# Binder substitutions against a Flavobacteriaceae 3-hydroxyacyl-CoA dehydrogenase family protein

Target sequence: MQIIYGNVFNDVVQFSKAIGMLALPLKKEQPGYIINSMLVPLFESATDLLAQEVATVETIDKTWMKATGSPMGPLAMLDVVGLTTLYNVTMMVADKTKDPIKIKKVKFLKENFIEQHKLGVATGEGFYTYPNPAYKKPDFLE

Starting minibinder sequence: EEFYIEFLGKDKEKFNKLLDFLKKYLDEKGYDAYIDYDELGPDDDDDDDFFSYYPATLTFRRR

A model of the two together, with the target as the first chain:
């Protein structure tokens, strides 16, 4: 409900709805969009767990999918985004923070994925193998 | 004053056409409008993927 917005703003929102678009109004400028602002911390947390050897790729993703009802876990999502992007961001964070966890994650990603040309969906392999990844099988959460 | 509306689309061609229409509507109403596209979103063309989305921000202000 837009009780403080002007007439043209309300028209744009209503027209968007009428043509099947979901308007997501912002109260102020936000670099990175709402969705990326939430997903980037999720990706960082999930890959930290993996790099610290807390659990396997599938266990981490099953945990997310079961708890939230999402059809994909964060590591599967990263295969769609691309592992080169993940690696570059992780290198930047490790360089800026000198955090031992991030430094370990850079090495983990480089050795197990980047150097082996396992870059995600685009290369047919990342954390999973494509086109028929394990998380799309009907018994994945059994 | 300046307004910001995000949108999420799954069909890139349809999404871009609708955003262009919104820009034209705003131009006719005396607004300058700009669309900013996501630099970190999916960069493949697989429209059947559940996680495949195309975010954009519509920014507009009165001319």
């Amino acid at each position: 409900m837009q009780i403080i917005y002007g007439n043209v703003f309300n028209d744009v929102v209503q027209f968007s709805k009428a043509i099947g678009m979901l308007a997501l109004p912002l109260k102020k400028e936000q670099p990175g969009y709402i969705i990326n602002s939430m997903l980037v911390p999720l990706f960082e947390s999930a890959t930290d767990l993996l790099a610290q050897e807390v659990a396997t790729v599938e266990t981490i993703d099953k945990t997310w999918m079961k708890a939230t009802g999402s059809p994909m876990g964060p590591l599967a999502m990263l295969d769609v985004v691309g592992l080169t992007t993940l690696y570059n961001v992780t290198m930047m964070v490790a360089d800026k923070t000198k955090d031992p966890i991030k430094i370990k994650k850079v090495k983990f990603l480089k050795e197990n994925f980047i150097e082996q040309h396992k870059l995600g969906v685009a290369t047919g392999e990342g954390f999973y193998t494509y086109p028929n990844p394990a998380y799309k099988k009907p018994d994945f959460l059994e | 004053e300046e307004f910001y509306i995000e949108f999420l689309g799954k069909d890139k061609e349809k999404f871009n056409k609708l955003l262009d229409f919104l820009k034209k509507y705003l131009d006719e109403k005396g607004y300058d409008a700009y669309i900013d596209y996501d630099e970190l979103g999916p960069d493949d063309d697989d429209d059947d993927d559940f996680f495949s989305y195309y975010p954009a921000t519509l920014t507009f202000r009165r001319r």

Every structure and every effect on binding described here was predicted computationally, and none was measured.

## The binder's second and third strands

The first candidate carried the binder substitution L40N, and predicted affinity rose over that of the starting design. L40, in the second strand, had only grazed target V81 and T85, and N40 made no lasting contact. Elsewhere, binder F7 and F21 gained contact with target V12, while binder L26 lost it. Any benefit was therefore probably indirect. This candidate became the reference, the best design so far and the basis for further substitutions.

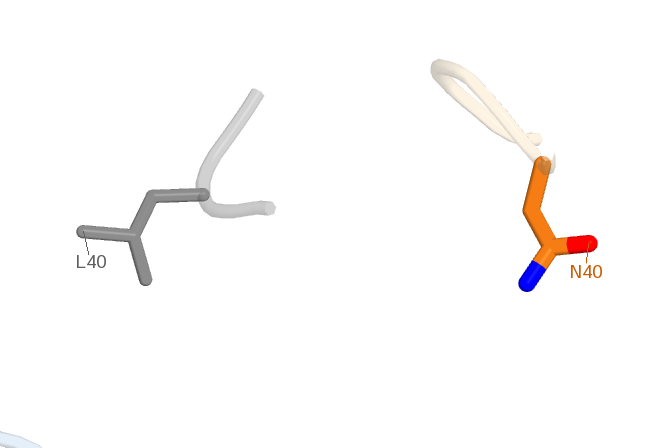
L40N, with the old binder laid onto the new pose and no target residue close enough to draw; close-ups show old side chains in gray, new ones in orange and target residues in blue. Dashes in these pictures mark polar contacts in a single prediction; some don't hold up in repeat predictions, and the text doesn't count them.

D44E with T59V left predicted affinity essentially unchanged, and the reference was kept. Binder loop position 44 stayed clear of the target with either acidic side chain. In the third strand, T59 had made no persistent contact and V59 only brushed target E29, so little was gained or lost at either site.

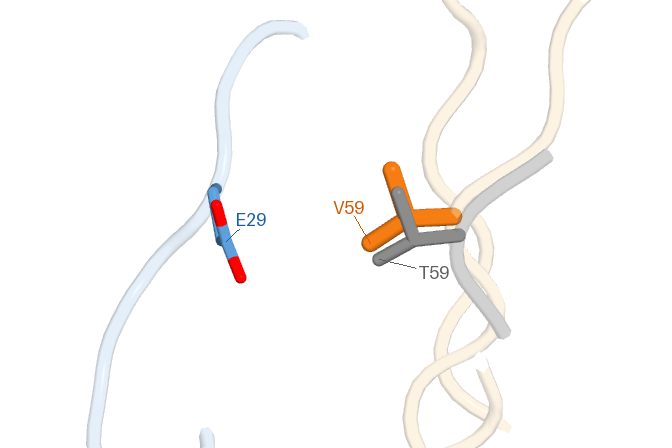
T59V beside target E29.

Predicted affinity rose with D38S and P55L. In the binder's second strand, D38 had lightly touched target Y33, whereas S38 stood clear. In the third strand, P55 had rested on target Y33, and L55 lay against target I35 instead. Leucine offers a longer aliphatic partner for isoleucine and suits a strand better than proline, although the two substitutions were not tested separately. Both were carried into the new reference.

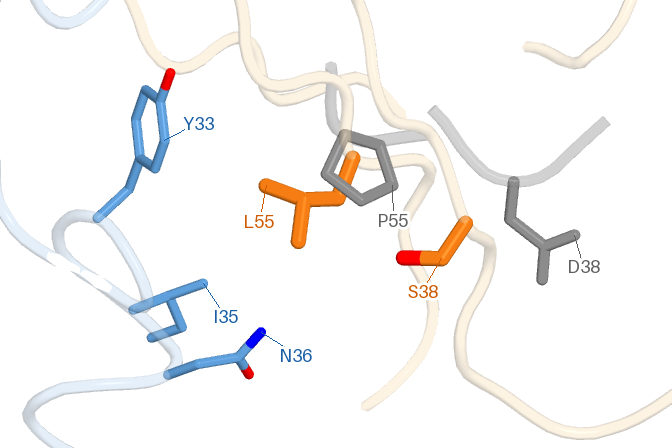
P55L and D38S near target Y33, I35 and N36.

## The first strand and the adjoining helix

The candidate combining E6A and F50W fell in predicted affinity and was discarded. Binder E6, in the first strand, had contacted target L24, Y33 and I34 and formed hydrogen bonds to the backbone of target I34 and I35. A6 kept only the main-chain hydrogen bond to target L24. In the binder loop, W50 met target P71, M72 and M77 just as F50 had. Loss of the carboxylate, a good acceptor for backbone amides, was thus the likelier cause.

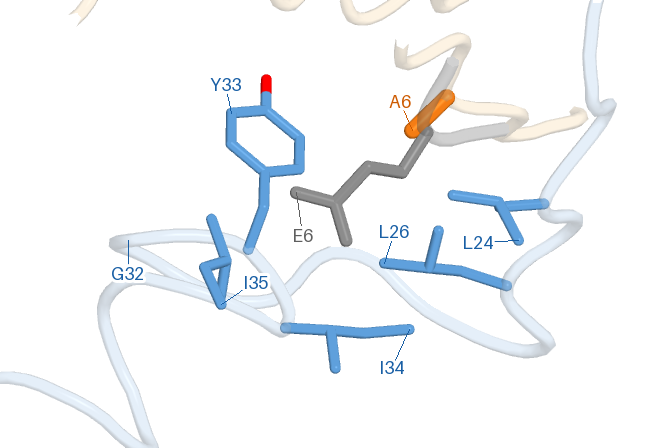
E6A among target L24, Y33, I34 and I35.

F15I together with Y53K lowered predicted affinity, so neither was retained. Position 15 of the binder helix contacted target M21 with either side chain. In the third strand, Y53 had skimmed target I35 and L39, which K53 did not. Binder F7 also shifted away from target V12 and S16, and binder L8 lost its backbone hydrogen bond to target L22. Removing the aromatic rings may have altered how the first strand sat.

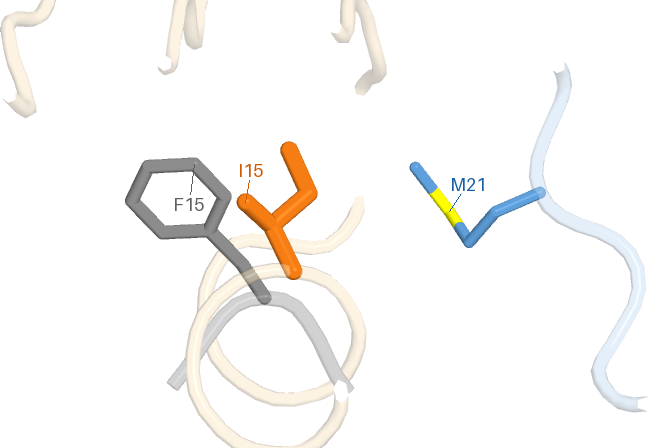
F15I next to target M21.

With L8A and G9A, predicted affinity fell sharply, and the reference stood. Binder L8 had lain against target L24 and shared a backbone hydrogen bond with target L22. A8 lost both interactions, retaining only faint contact with target M21 and L22, although A9 met target M21 more fully than G9 had. Alanine was probably too short to cover the target leucine, and replacing the flexible glycine may also have strained this end of the strand.

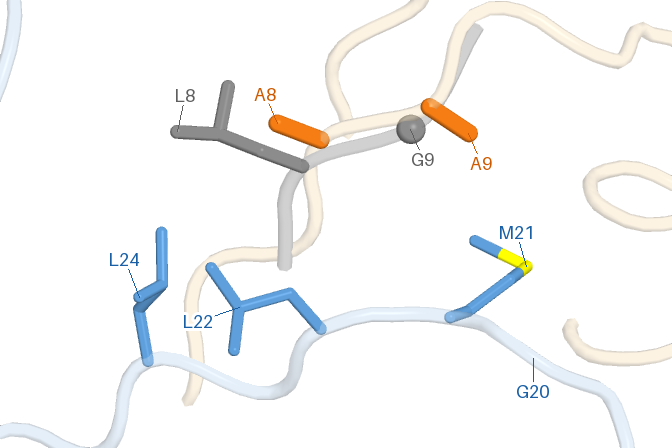
L8A and G9A alongside target G20, M21, L22 and L24.

Y4I paired with L58F gave a fall in predicted affinity and was not adopted. In the binder's first strand, I4 preserved the tyrosine's backbone hydrogen bond to target L26 and its contacts with target L26, K28 and E29, and added target Y33. In the third strand, F58 lost the marginal contacts of L58 with target V12 and Y33. Binder E6, F7 and L8 each gave up an interaction, suggesting a disturbance that could not be assigned to either substitution.

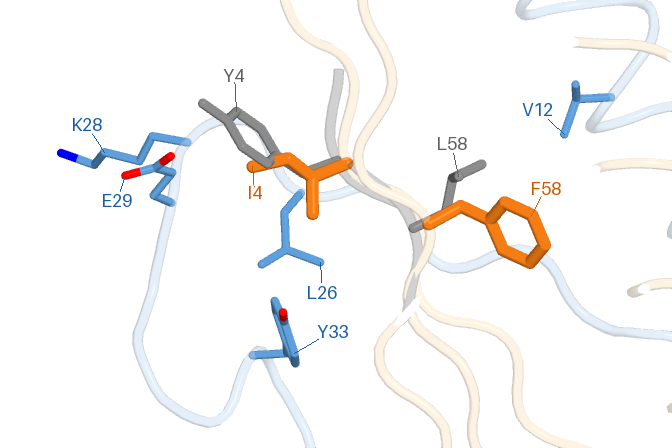
Y4I and L58F with target V12, L26, K28, E29 and Y33.

Predicted affinity fell for the single substitution I5E, which was dropped. Binder I5 had sat against target F9 and A23, whereas E5 touched target F9 and P25. These neighbors are nonpolar and offer no compensating charge, so the cost probably came from placing a carboxylate where a branched hydrocarbon had fitted.

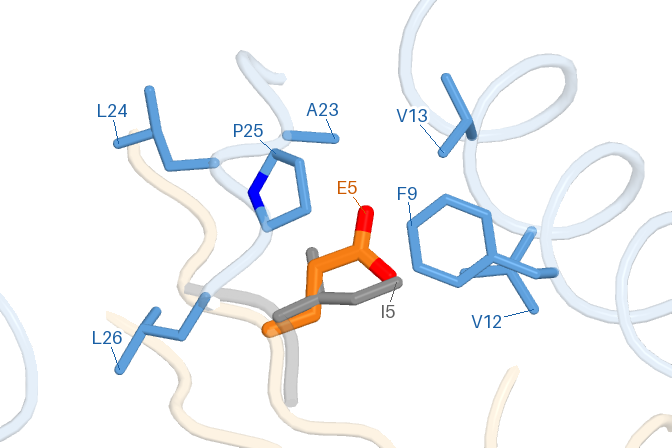
I5E facing target F9, V12, A23 and P25.

## The loop by target M72, the helix and the strands

Y37T combined with F50W raised predicted affinity. Neither tyrosine nor threonine at binder position 37 held a contact with the target, and W50 touched the same target residues as F50, namely P71, M72 and M77. The larger indole may have covered this nonpolar patch better, or threonine may have suited the second strand, but the contacts did not explain the rise. Both substitutions entered the new reference.

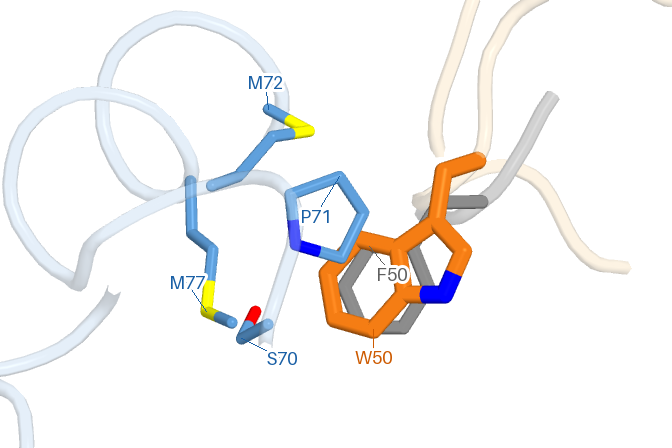
F50W against target S70, P71, M72 and M77.

In the binder helix, K14R and L18Y brought predicted affinity down, and the reference was unchanged. K14 had contacted target M21, while R14 only grazed target I19. Y18 kept the leucine's contacts with target S16 and M21, added target F15 and I19, and formed hydrogen bonds to the backbone of target V12 and S16. However, binder F21 and Y25 both lost contact with target V12. The bulkier tyrosine may have gained its interactions by displacing the rest of the helix.

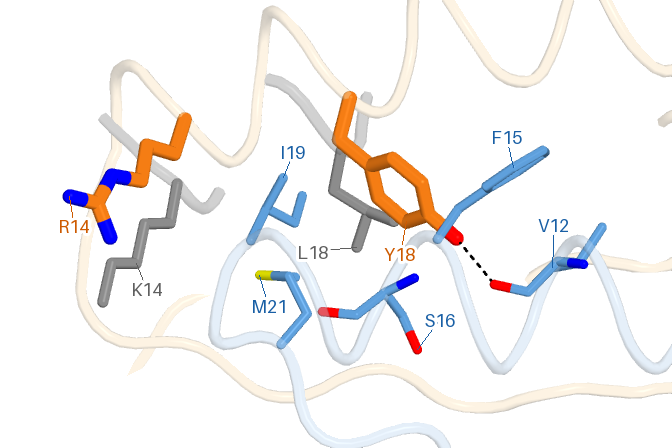
L18Y and K14R beside target V12, F15, S16, I19 and M21.

A large fall in predicted affinity followed Y4L with E6R, and the pair was rejected. Binder L4 kept the backbone hydrogen bond to target L26 and much the same neighbors as Y4. R6 still paired with the main chain of target L24 but lost the glutamate's hydrogen bonds to the backbone of target I34 and I35. Binder L8, F51 and L55 also lost contacts. Arginine donates hydrogen bonds where this site appeared to need an acceptor, consistent with the E6A candidate, though Y4L could have contributed.

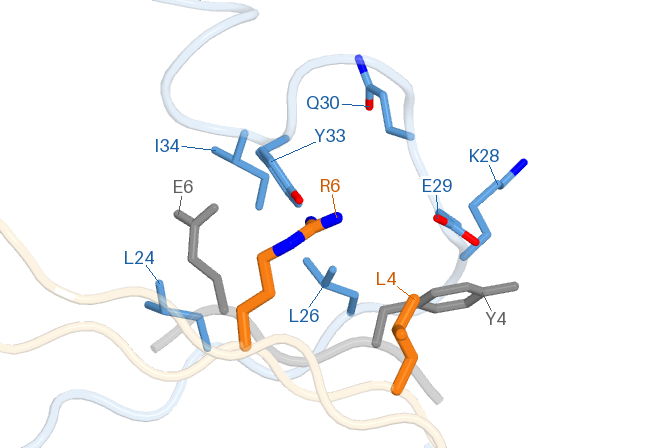
E6R and Y4L near target L24, L26, K28, E29, Y33 and I34.

The candidate bearing F60Q and R62V, both in the binder's third strand, showed lower predicted affinity and was set aside. F60 had rested against target F9, a contact that Q60 did not keep, while position 62 stayed off the target in both forms. New contacts from binder E1 to target G6 and V8 evidently did not compensate. Loss of the aromatic pairing was the most plausible explanation.

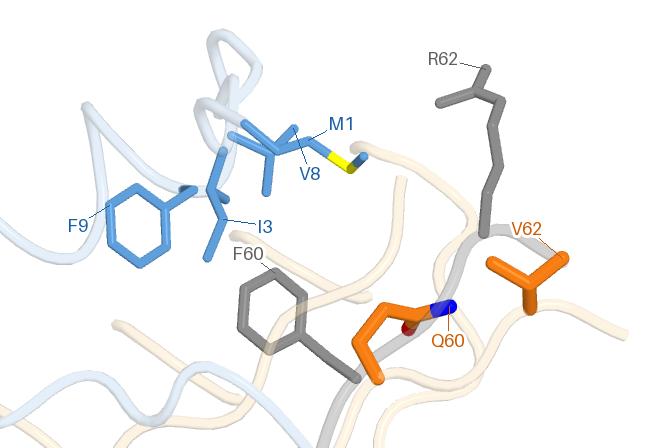
F60Q and R62V with target M1, I3, V8 and F9.

Predicted affinity declined when L8A was combined with K14I, and the reference remained. This time binder A8 kept the backbone hydrogen bond to target L22, but it again failed to reach target L24. In the helix, I14 retained the lysine's contact with target M21 and added target I19. The missing leucine contact was therefore the more apparent deficit.

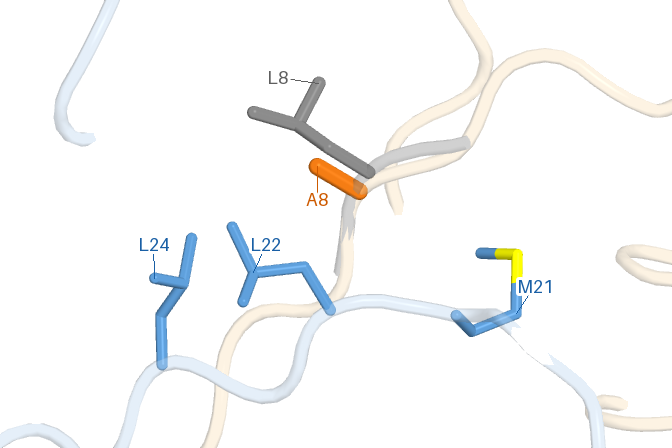
L8A beside target M21, L22 and L24.

## Contacts around target I35, M72 and the helix bearing V12

G41A and L55F together reduced predicted affinity and were not carried forward. Binder G41, in a loop, had been in slight contact with target V80, and A41 was not. F55 met target I35 as L55 had. The rigid ring may have fitted less well, or alanine may have restricted the loop, but the contacts offered no clear cause.

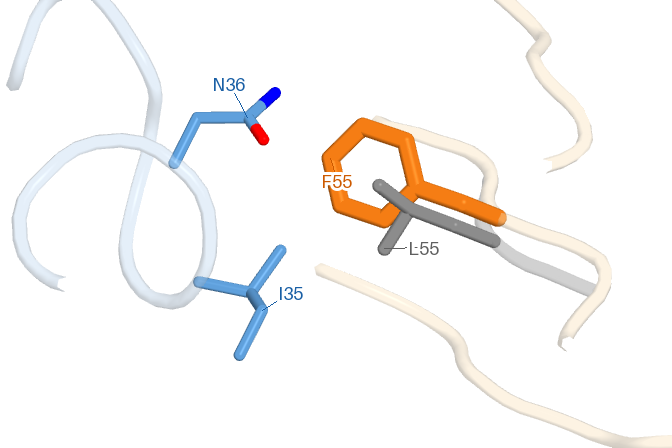
L55F next to target I35 and N36.

Predicted affinity held about level with W50S and T59L, so the reference was retained. Binder S50 gave up the tryptophan's contacts with target P71 and M77 and only skirted target M72. L59 lost the hydrogen bond that T59 made to target Y33 in this reference, although binder Y4 gained contact with that tyrosine. Unless the effects offset each other, neither the large ring at position 50 nor the hydroxyl at position 59 was essential.

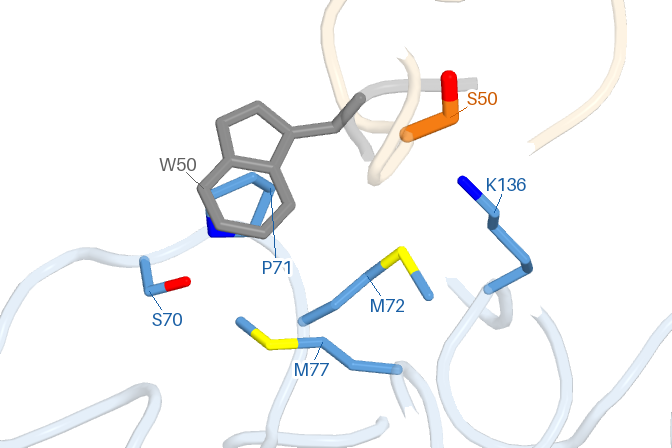
W50S near target S70, P71, M72 and M77.

F21L alone caused predicted affinity to fall, and it was not kept. In the binder helix, F21 had lain against target V12 and F15, whereas L21 only brushed target F15 and I19. Binder F7 also lost contact with target V12. Although hydrophobic, leucine apparently lacked the reach and flat face needed to cover this stretch of the target helix.

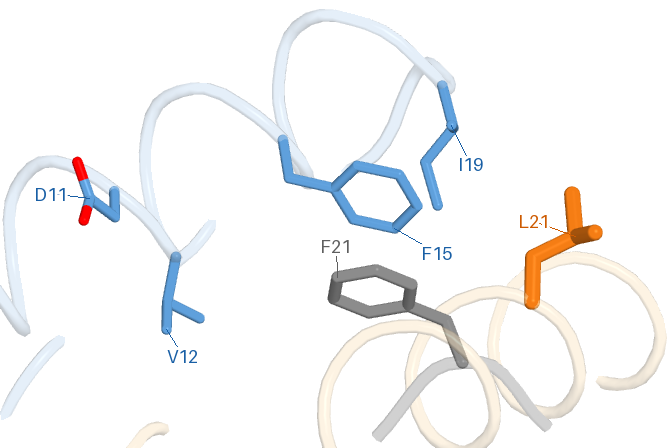
F21L opposite target D11, V12, F15 and I19.

R62Q made no appreciable difference to predicted affinity, and the reference stayed in place. Neither side chain at this end of the binder's third strand engaged the target. That tolerance supported the view that F60Q had driven the fall seen with R62V, although valine itself was not tested alone.

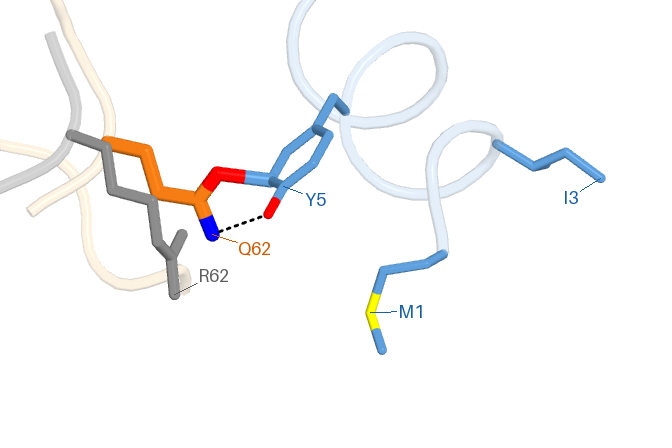
R62Q with target M1, I3 and Y5.

With K14I by itself, predicted affinity was about the same, and the substitution was not adopted. Binder I14 again added target I19 to the existing contact with target M21, and binder D48 formed a salt bridge with target K136, without evident benefit. Because K14I was neutral alone, the earlier fall with L8A and K14I was most reasonably attributed to L8A.

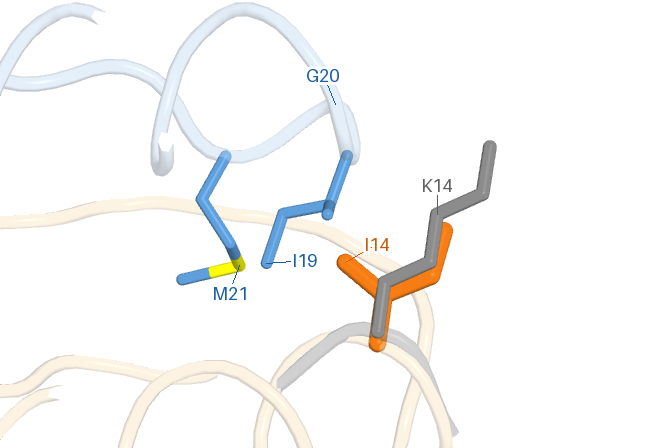
K14I beside target I19, G20 and M21.

## Preferences of the target surface

The best design was the reference carrying Y37T, D38S, L40N, F50W and P55L. Its predicted affinity was far above that of the starting design, and its interface was modelled with confidence.

Final minibinder sequence: EEFYIEFLGKDKEKFNKLLDFLKKYLDEKGYDAYIDTSENGPDDDDDDDWFSYYLATLTFRRR

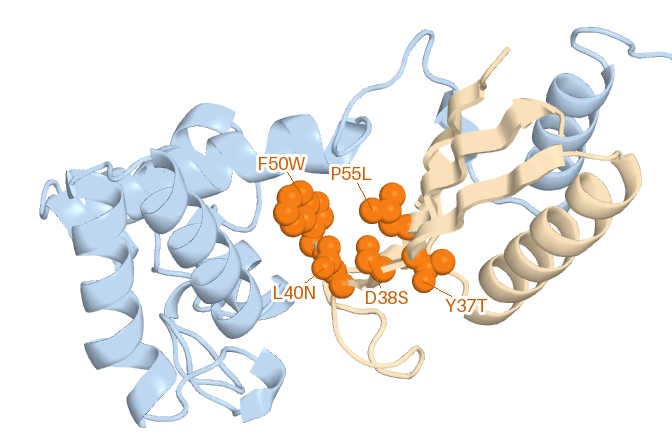
The whole final complex, with the target in pale blue, the binder in pale orange and side chains that differ from the start as orange spheres.

The predictions favored a first binder strand paired along the target backbone, with binder Y4, E6 and L8 hydrogen-bonded to target L26, L24 and L22, respectively. On that strand they favored a hydrophobic residue at position 5 facing target F9 and A23, a leucine at position 8 reaching target L24, and a glutamate at position 6 accepting hydrogen bonds from the backbone of target I34 and I35. The evidence for the glutamate came only from paired substitutions.

Around this strand, the predictions favored aromatic side chains at binder position 21, against target V12 and F15, and probably at position 60, against target F9. Binder L55 on target I35 belonged to a beneficial pair. Binder F7, Y25 and F51 also carried the modelled interface, the last against target L39, M72, M77, V80 and V81, but were never varied. Binder positions 14, 44, 50, 59 and 62 tolerated at least some change.

The predictions disfavored an acidic residue at binder position 5, alanine at position 8 and leucine at position 21. Less directly, they argued against alanine or arginine at position 6, tyrosine at position 18 and glutamine at position 60. Added contacts did not by themselves raise predicted affinity, particularly when the first strand or the helix lost existing ones.